The target is a glycosyltransferase from Lactiplantibacillus plantarum.

Target sequence: MIFVTVGTHEQQFNRLLSAIDNISGKKVLNDKFIIQAGYSTYIPKNCESRQFFSFQEMNKLMDQARIIVTHGGPSSFMMALERKKIPIVVPRQLKYKEHVNNHQLDFVDAVAKEKKNIIPVNEIENLESTLVNYSHIVDNMQSAVTLNNDQFTKHLEGLMWNVLKK

Starting minibinder: MLREIFAGMSREEKRRLRKRILELQLELLDLMLDSDDDDDDDDDDDARRRRELREKAYEMLDQLEEAALFLQ

Predicted starting complex, target first:
């Protein structure tokens, strides 16, 4: 199952919903799509959708999902990260009139660069290939995370060595 | 009230506030990721305090994102 959320704020995200609905209709994935549509006005025809899910329902859907797709709100994609799932994150952008600024875009870019624990999709035409290749992308990211943990350990050991010499 | 307060700010003041919001969101994410302990293993006061702080961190993330909605 693939879970998609645009969050609960008043901004529409029809660009994401229409793309997800089109991808579901192509049958390029075997997964069922479930969408939290929020205040978006696009009505999916190839996906199960609801305006809002309760917090308990959201948690259950995120537990069940193979792939989690969120907007650029940090509380939404942090729920995926807590479950050790690497989310696909599609930030709202000013140029598409989805937000009054580019805060989500800037924040998602910073998180992706610094933490390497999310898959940013800034241009919607890349969403289908990202979904189709999700397992390969995640496998490469988990290998990088393992290497980063080794580097963290080496930095900590270096710090401890410096303290002991003093 | 937030819209009225932010409408009185200069473009540079809004930009600085947006940058500060982004920095706070990054700091909150770091805190939440670093405190990813197995809460089901601990029933002591420290585990309960960590869960409460995590819930407050989610609330702060939502408030910061909501504030960013008003900065043009």
């Amino acid at each position: 199952m693939i879970f998609v959320t645009v969050g609960t704020h008043e901004q529409q995200f029809n660009r994401l919903l229409s793309a997800i609905d089109n991808i579901s209709g192509k049958k390029v994935l075997n997964d069922k799509f479930i969408i939290q549509a929020g205040y978006s006005t696009y009505i999916p025809k190839n996906c199960e959708s609801r305006q809002f899910f309760s917090f308990q329902e959201m948690n259950k859907l995120m537990d069940q999902a193979r792939i989690i797709v969120t907007h650029g709100g940090p509380s939404s994609f942090m729920m995926a990260l807590e479950r050790k799932k690497i989310p696909i994150v599609v930030p709202r952008q000013l140029k598409y009139k989805e937000h009054v600024n580019n805060h989500q875009l800037d924040f998602v870019d910073a998180v992706a660069k610094e933490k390497k624990n999310i898959i940013p999709v800034n241009e919607i035409e890349n969403l289908e290939s990202t979904l189709v290749n999700y397992s390969h992308i995640v496998d490469n990211m988990q290998s990088a995370v393992t290497l980063n943990n080794d580097q963290f350990t080496k930095h900590l050991e270096g710090l401890m060595w410096n303290v002991l010499k003093k | 009230m937030l819209r009225e307060i932010f409408a009185g700010m200069s473009r540079e003041e809004k930009r600085r506030l947006r940058k500060r919001i982004l920095e706070l969101q990054l700091e909150l994410l770091d805190l939440m990721l670093d405190s990813d302990d197995d809460d089901d293993d601990d029933d002591d006061d420290d585990a309960r305090r960590r869960r409460e702080l995590r819930e407050k961190a989610y609330e702060m993330l939502d408030q910061l994102e909501e504030a960013a909605l008003f900065l043009q």

All structures described here were computed, and every judgment about binding comes from a prediction of the interface, not a measurement.

The first trial combined I21V, E65S and L71M. Binder I21 had rested against target H103, E65 had hydrogen-bonded to target Q104, and the backbone of L71 to target N101. Predicted affinity decreased, and the starting design remained the parent. V21 and M71 preserved the old contacts, but S65 only grazed target P74, suggesting that serine was too short to replace the glutamate.

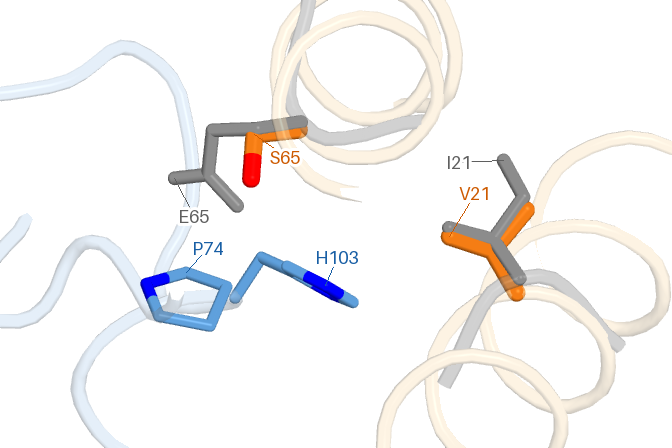
E65S and I21V near target P74 and H103, with old side chains in gray, new ones in orange and target residues in blue. In every panel, a dashed line is a polar contact in that particular model; a bond that most other predictions lack is treated as absent in the text.

Trial 2 made R18W, M32I and Y58F. R18 had touched target N101 and M32 target M78, while Y58 had covered target S75, M78, M79 and E82, hydrogen-bonding to the glutamate. The variant was a much poorer predicted binder. W18 gained contacts, including a hydrogen bond to target D106, and I32 reached target E82. F58, however, lost both the hydrogen bond and M79, so the missing hydroxyl was a plausible contributor.

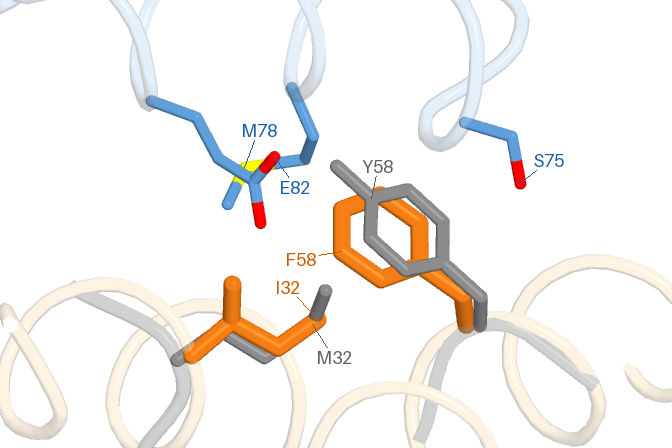
Y58F and M32I beside target S75, M78 and E82.

In trial 3, I21T, M32L and A68L changed two neighbours of target H103, I21 and A68, along with the methionine on target M78. Together they were predicted to weaken binding. L32 and L68 kept their predecessors' partners, but T21 left the interface and binder Q25 lost its hydrogen bond to H103. A small polar residue at 21 may have left that histidine less well enclosed.

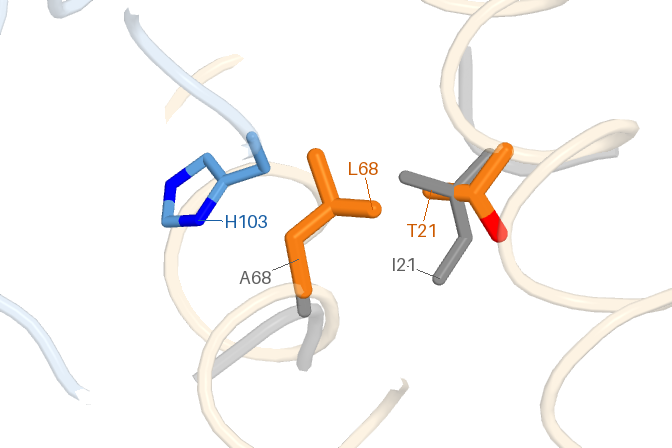
A68L and I21T around target H103.

Trial 4 introduced L26Y, L61R and E65L. L26 had lain against target F107 and A110, L61 against target P74 and S75, and E65 had bonded to target Q104. Predicted affinity fell steeply. The binder could not be placed reliably, so no new contacts could be read. A bulky ring and a charge at two leucine sites, plus the loss of a polar partner, offered several possible causes.

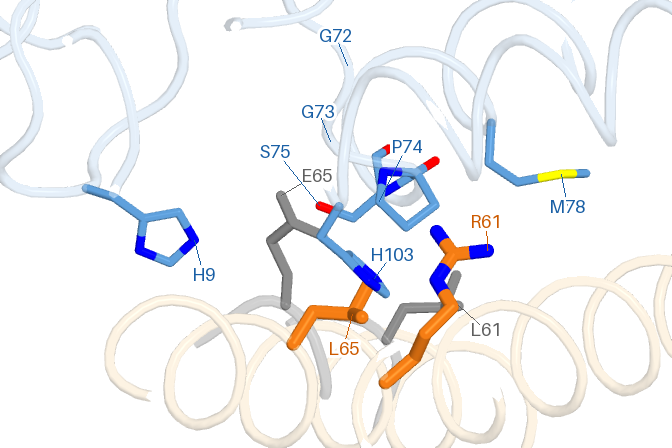
E65L and L61R laid onto the parent's pose, near target G73, P74, S75 and H103.

Next came R18Q, Q25A and L71F. R18 and the backbone of L71 had both engaged target N101, while Q25 had hydrogen-bonded to target H103 and leaned on F107. This set was predicted to weaken binding greatly, and its binding mode was uncertain. Alanine could not supply the hydrogen bond of Q25, although the other substitutions may also have mattered.

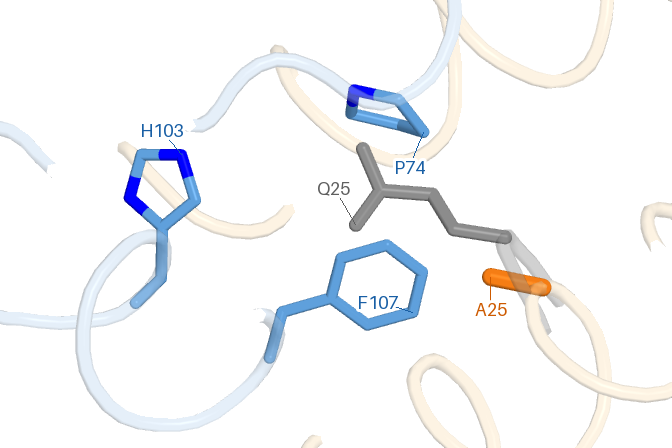
Q25A with target P74, H103 and F107.

Trial 6 tested Q25E, A68V and L69S. Q25 had bridged target H103 and F107, A68 had touched H103 and bonded through its backbone to target N101, and L69 had met target H9, Q11 and H99. Predicted affinity increased, and this became the parent. E25 retained both partners and added target P74, V68 kept the alanine's contacts, and S69 largely withdrew. Binder E65 exchanged target Q104 for the backbone of target S75. A carboxylate is a good acceptor for histidine, and valine offers more nonpolar surface than alanine, so either could have helped.

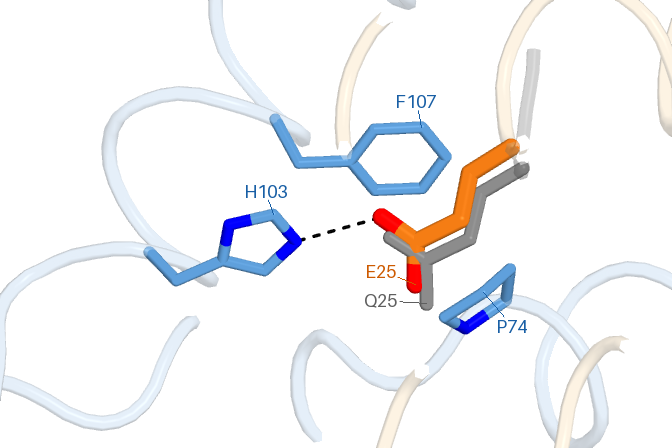
Q25E beside target P74, H103 and F107.

Trial 7 applied E25D, D62N and V68L to the new parent, in which E25 touched target P74, H103 and F107, D62 bonded to target S75, and V68 met target N101 and H103. Predicted affinity was lower. All three positions kept their hydrogen bonds, but the shorter D25 no longer reached P74, and binder I21 lost H103. The fit around the histidine seemed sensitive to side-chain length.

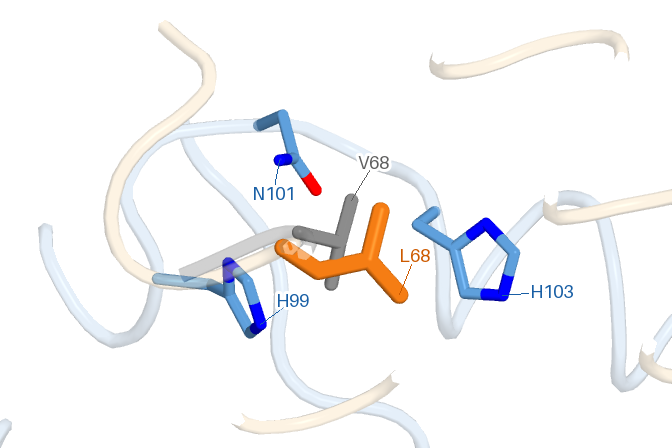
V68L near target H99, N101 and H103.

L33V, D38Q and V68Q made up trial 8. L33 had spanned target M78 and L81, D38 had lacked a stable partner, and V68 had sat by target N101 and H103. The result was a far poorer predicted binder. Q68 added hydrogen bonds to target H99 and N101, and Q38 brushed target K84, but V33 lost L81 and binder E65 let go of target S75. The new polar contacts apparently did not compensate for those losses.

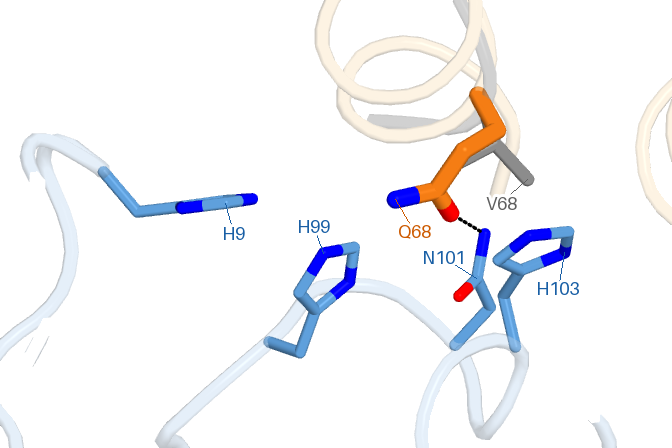
V68Q among target H9, H99, N101 and H103.

Trial 9 brought D39A, Y58V and S69N. D39 had been clear of the target and S69 had skimmed target H99 and V100, whereas Y58 had covered target S75, M78 and M79 and bonded to E82. Predicted affinity decreased. A39 stayed clear and N69 remained peripheral, while V58 retained only a faint contact with E82. Removal of the aromatic ring and its hydroxyl was the likeliest cause.

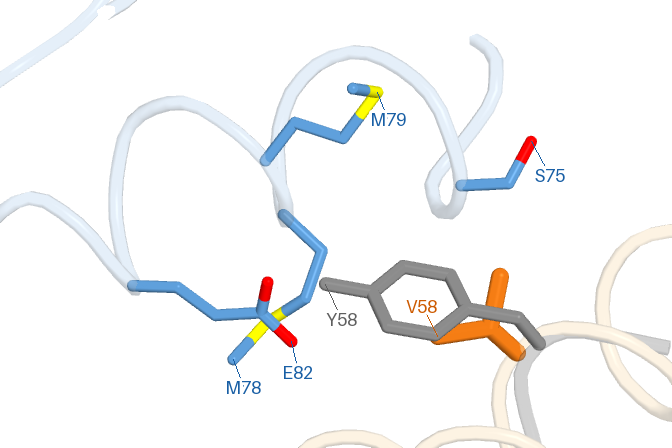
Y58V opposite target S75, M78, M79 and E82.

In trial 10 the substitutions were L29I, R54L and M60I. L29 had nestled against target F77, M78 and F107, R54 had formed a salt bridge with target E82, and M60 had touched target M160. Predicted affinity was essentially unchanged, and the parent was kept. I29 added target P74 and K115, I60 added target L156, and L54 gave up the salt bridge. Either that bridge was dispensable or the extra packing offset its loss.

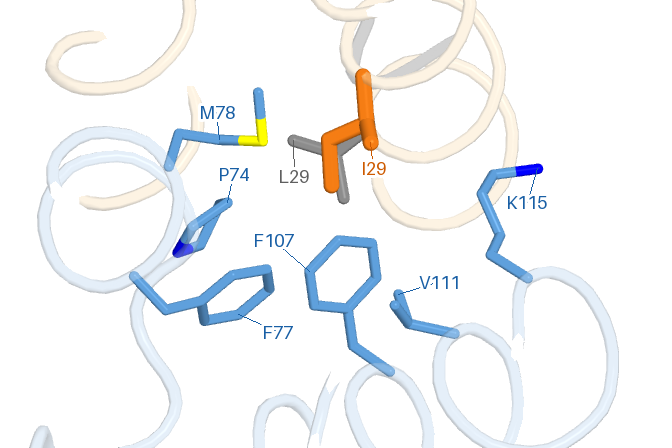
L29I with target P74, F77, M78, F107, V111 and K115.

Trial 11 combined D36I, D37A and A67L. D36 had touched target L147 and made a backbone hydrogen bond to N149, D37 had sat close to the like-charged target E82, and A67 had been off the interface. The variant was a better predicted binder and became the parent. I36 now lay against E82, A37 lightly touched target T146, and L67 remained away from the target. Removing two negative charges near a glutamate probably relieved repulsion.

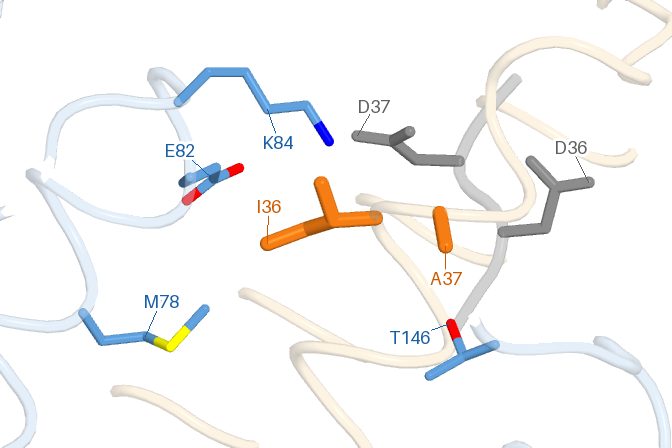
D36I and D37A near target M78, E82, K84 and T146.

Trial 12 made R18F, L29I and L53W, where R18 had met target N101, L29 target F77, M78 and V111, and L53 target F152, T153 and L156. Predicted affinity dropped. The binder shifted, F18 moved to target H103, I29 traded V111 for target F107, and W53 lost all steady contact. Since L29I had been tolerated in trial 10, the aromatics were the stronger suspects, with tryptophan perhaps too large for the leucine's site.

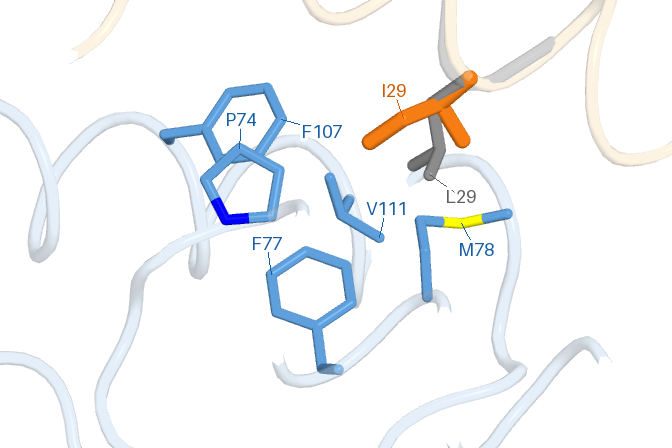
L29I against target P74, F77, M78, F107 and V111.

L24I, D46T and S69M followed in trial 13. L24 had touched target L159, D46 had had no regular partner, and S69 had grazed target H99 and V100. Predicted affinity held about level, so the parent stayed. I24 extended to target V163, T46 brushed target N149, and M69 settled against target H9, H99 and V100. Additional contact at these edges seemed to count for little.

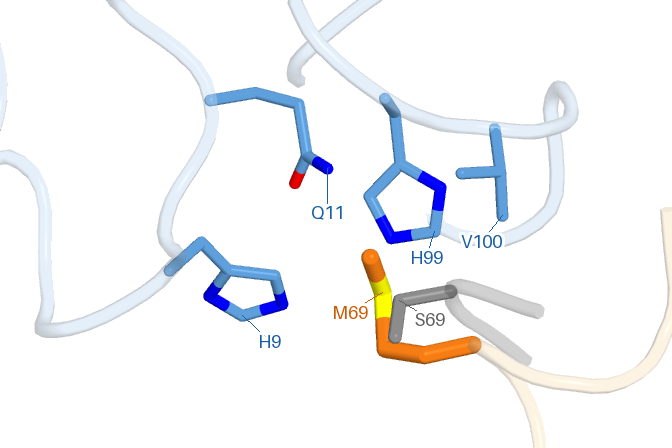
S69M near target H9, Q11, H99 and V100.

Trial 14 introduced M32Y, Y58Q and D62N. M32 had rested on target M78, Y58 had covered target S75, M78 and M79 while bonding to E82 and the M78 backbone, and D62 had bonded to S75. These substitutions were predicted to weaken binding. Y32 took over a hydrogen bond to E82 and N62 kept its own, but Q58 made only a bond to the S75 backbone. A tyrosine at 32 apparently could not replace the broad coverage of the one at 58.

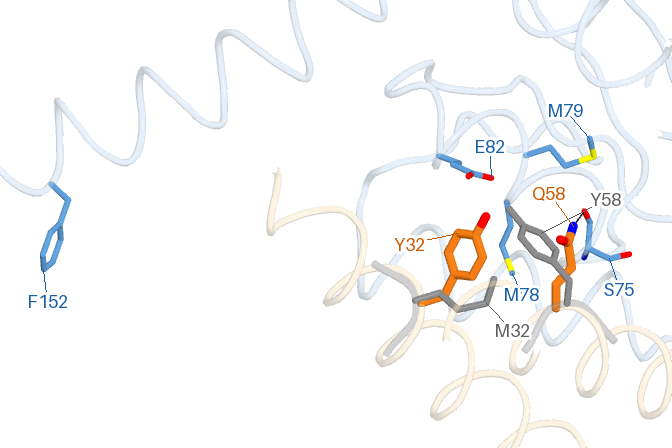
Y58Q and M32Y around target S75, M78, M79 and E82.

Trial 15 tested L26M, R54M and E55D. L26 had contacted target F107 and A110, R54 had paired with target E82, and E55 had been outside the interface. The set was predicted to strengthen binding and was carried forward. M26 kept both partners and reached target V111 and E114, while D55 stayed free. M54 lay against E82, and binder R51 took over the salt bridge. Methionine's flexible reach and the preserved charge pair may both have contributed.

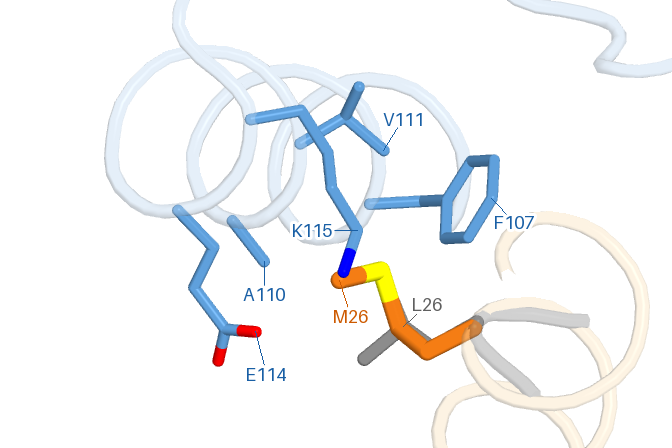
L26M along target F107, A110, V111, E114 and K115.

In trial 16, A57T, E65A and V68P were made together. A57 had skimmed target L156, E65 had touched target P74 and bonded to H103, and V68 had met H103 and bonded through its backbone to target N101. Predicted affinity was lower. The binder moved, T57 lost contact, A65 kept only P74, and P68 only H103. Binder R18 and L71 also lost N101. Proline may have distorted the helix end, compounding the loss of the glutamate's hydrogen bond.

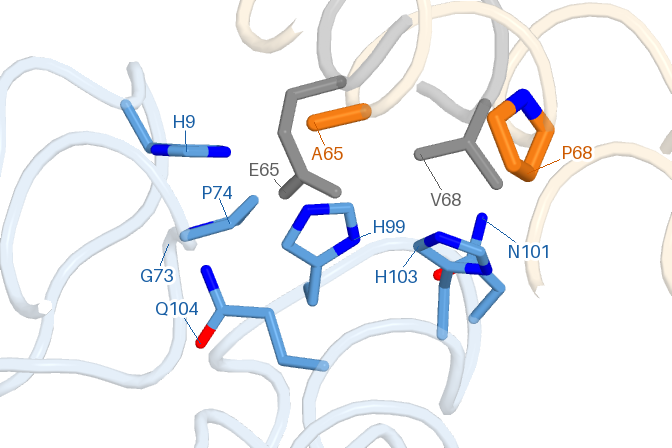
E65A and V68P near target P74, N101, H103 and Q104.

Trial 17 comprised L22G, E52R and Q72P. L22 had lain against target D106 and F107, E52 had lacked a partner, and Q72 had touched target V100. Predicted affinity scarcely moved, and the parent was retained. G22 and P72 made only glancing contacts, and R52 none that lasted. Binder L29 picked up F107, which might have compensated, but the contacts did not really explain why losing a leucine cost so little.

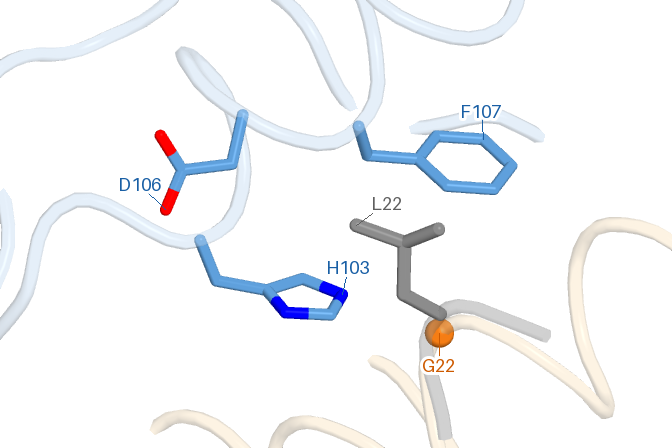
L22G beside target H103, D106 and F107.

The best design overall came from trial 15. It carried Q25E, L26M, D36I, D37A, R54M, E55D, A67L, A68V and L69S, had a confidently modelled interface, and was a far better predicted binder than the starting design.

Final sequence: MLREIFAGMSREEKRRLRKRILELEMELLDLMLDSIADDDDDDDDDARRRRELMDKAYEMLDQLEELVSFLQ

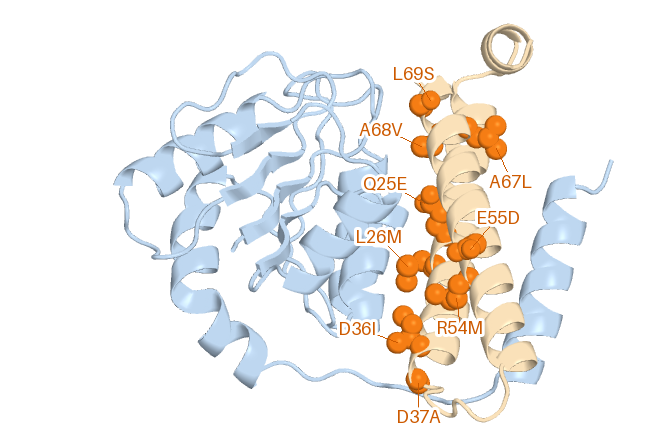
The final complex, with the target pale blue, the binder pale orange and side chains that differ from the start as orange spheres.

Because substitutions always came in threes, the lessons for single positions remain inferences. The predictions favored a nonpolar face over target F77, M78, L81, F107 and V111, supplied by binder M26, leucine or isoleucine at 29, M32 and L33. Binder L53 and M60 covered a second patch around target F152 and M160. Tyrosine was preferred at binder 58, with its ring on target M78 and M79 and its hydroxyl available to E82; every set that replaced it was a poorer predicted binder.

Around target H103, the predictions favored glutamates at binder 25 and 65, a compact valine at 68, and backbone hydrogen bonds from 68 and 71 to target N101. Binder D62 supplied a partner for target S75. Near target E82, they favored neutral residues at binder 36 and 37 and an arginine within reach, while binder 22, 69 and 72 appeared more forgiving. They disfavored acids close to E82, shorter side chains at binder 21, 25, 33 or 65, aromatics at 18, 26 or 53, arginine at 61 and proline at 68.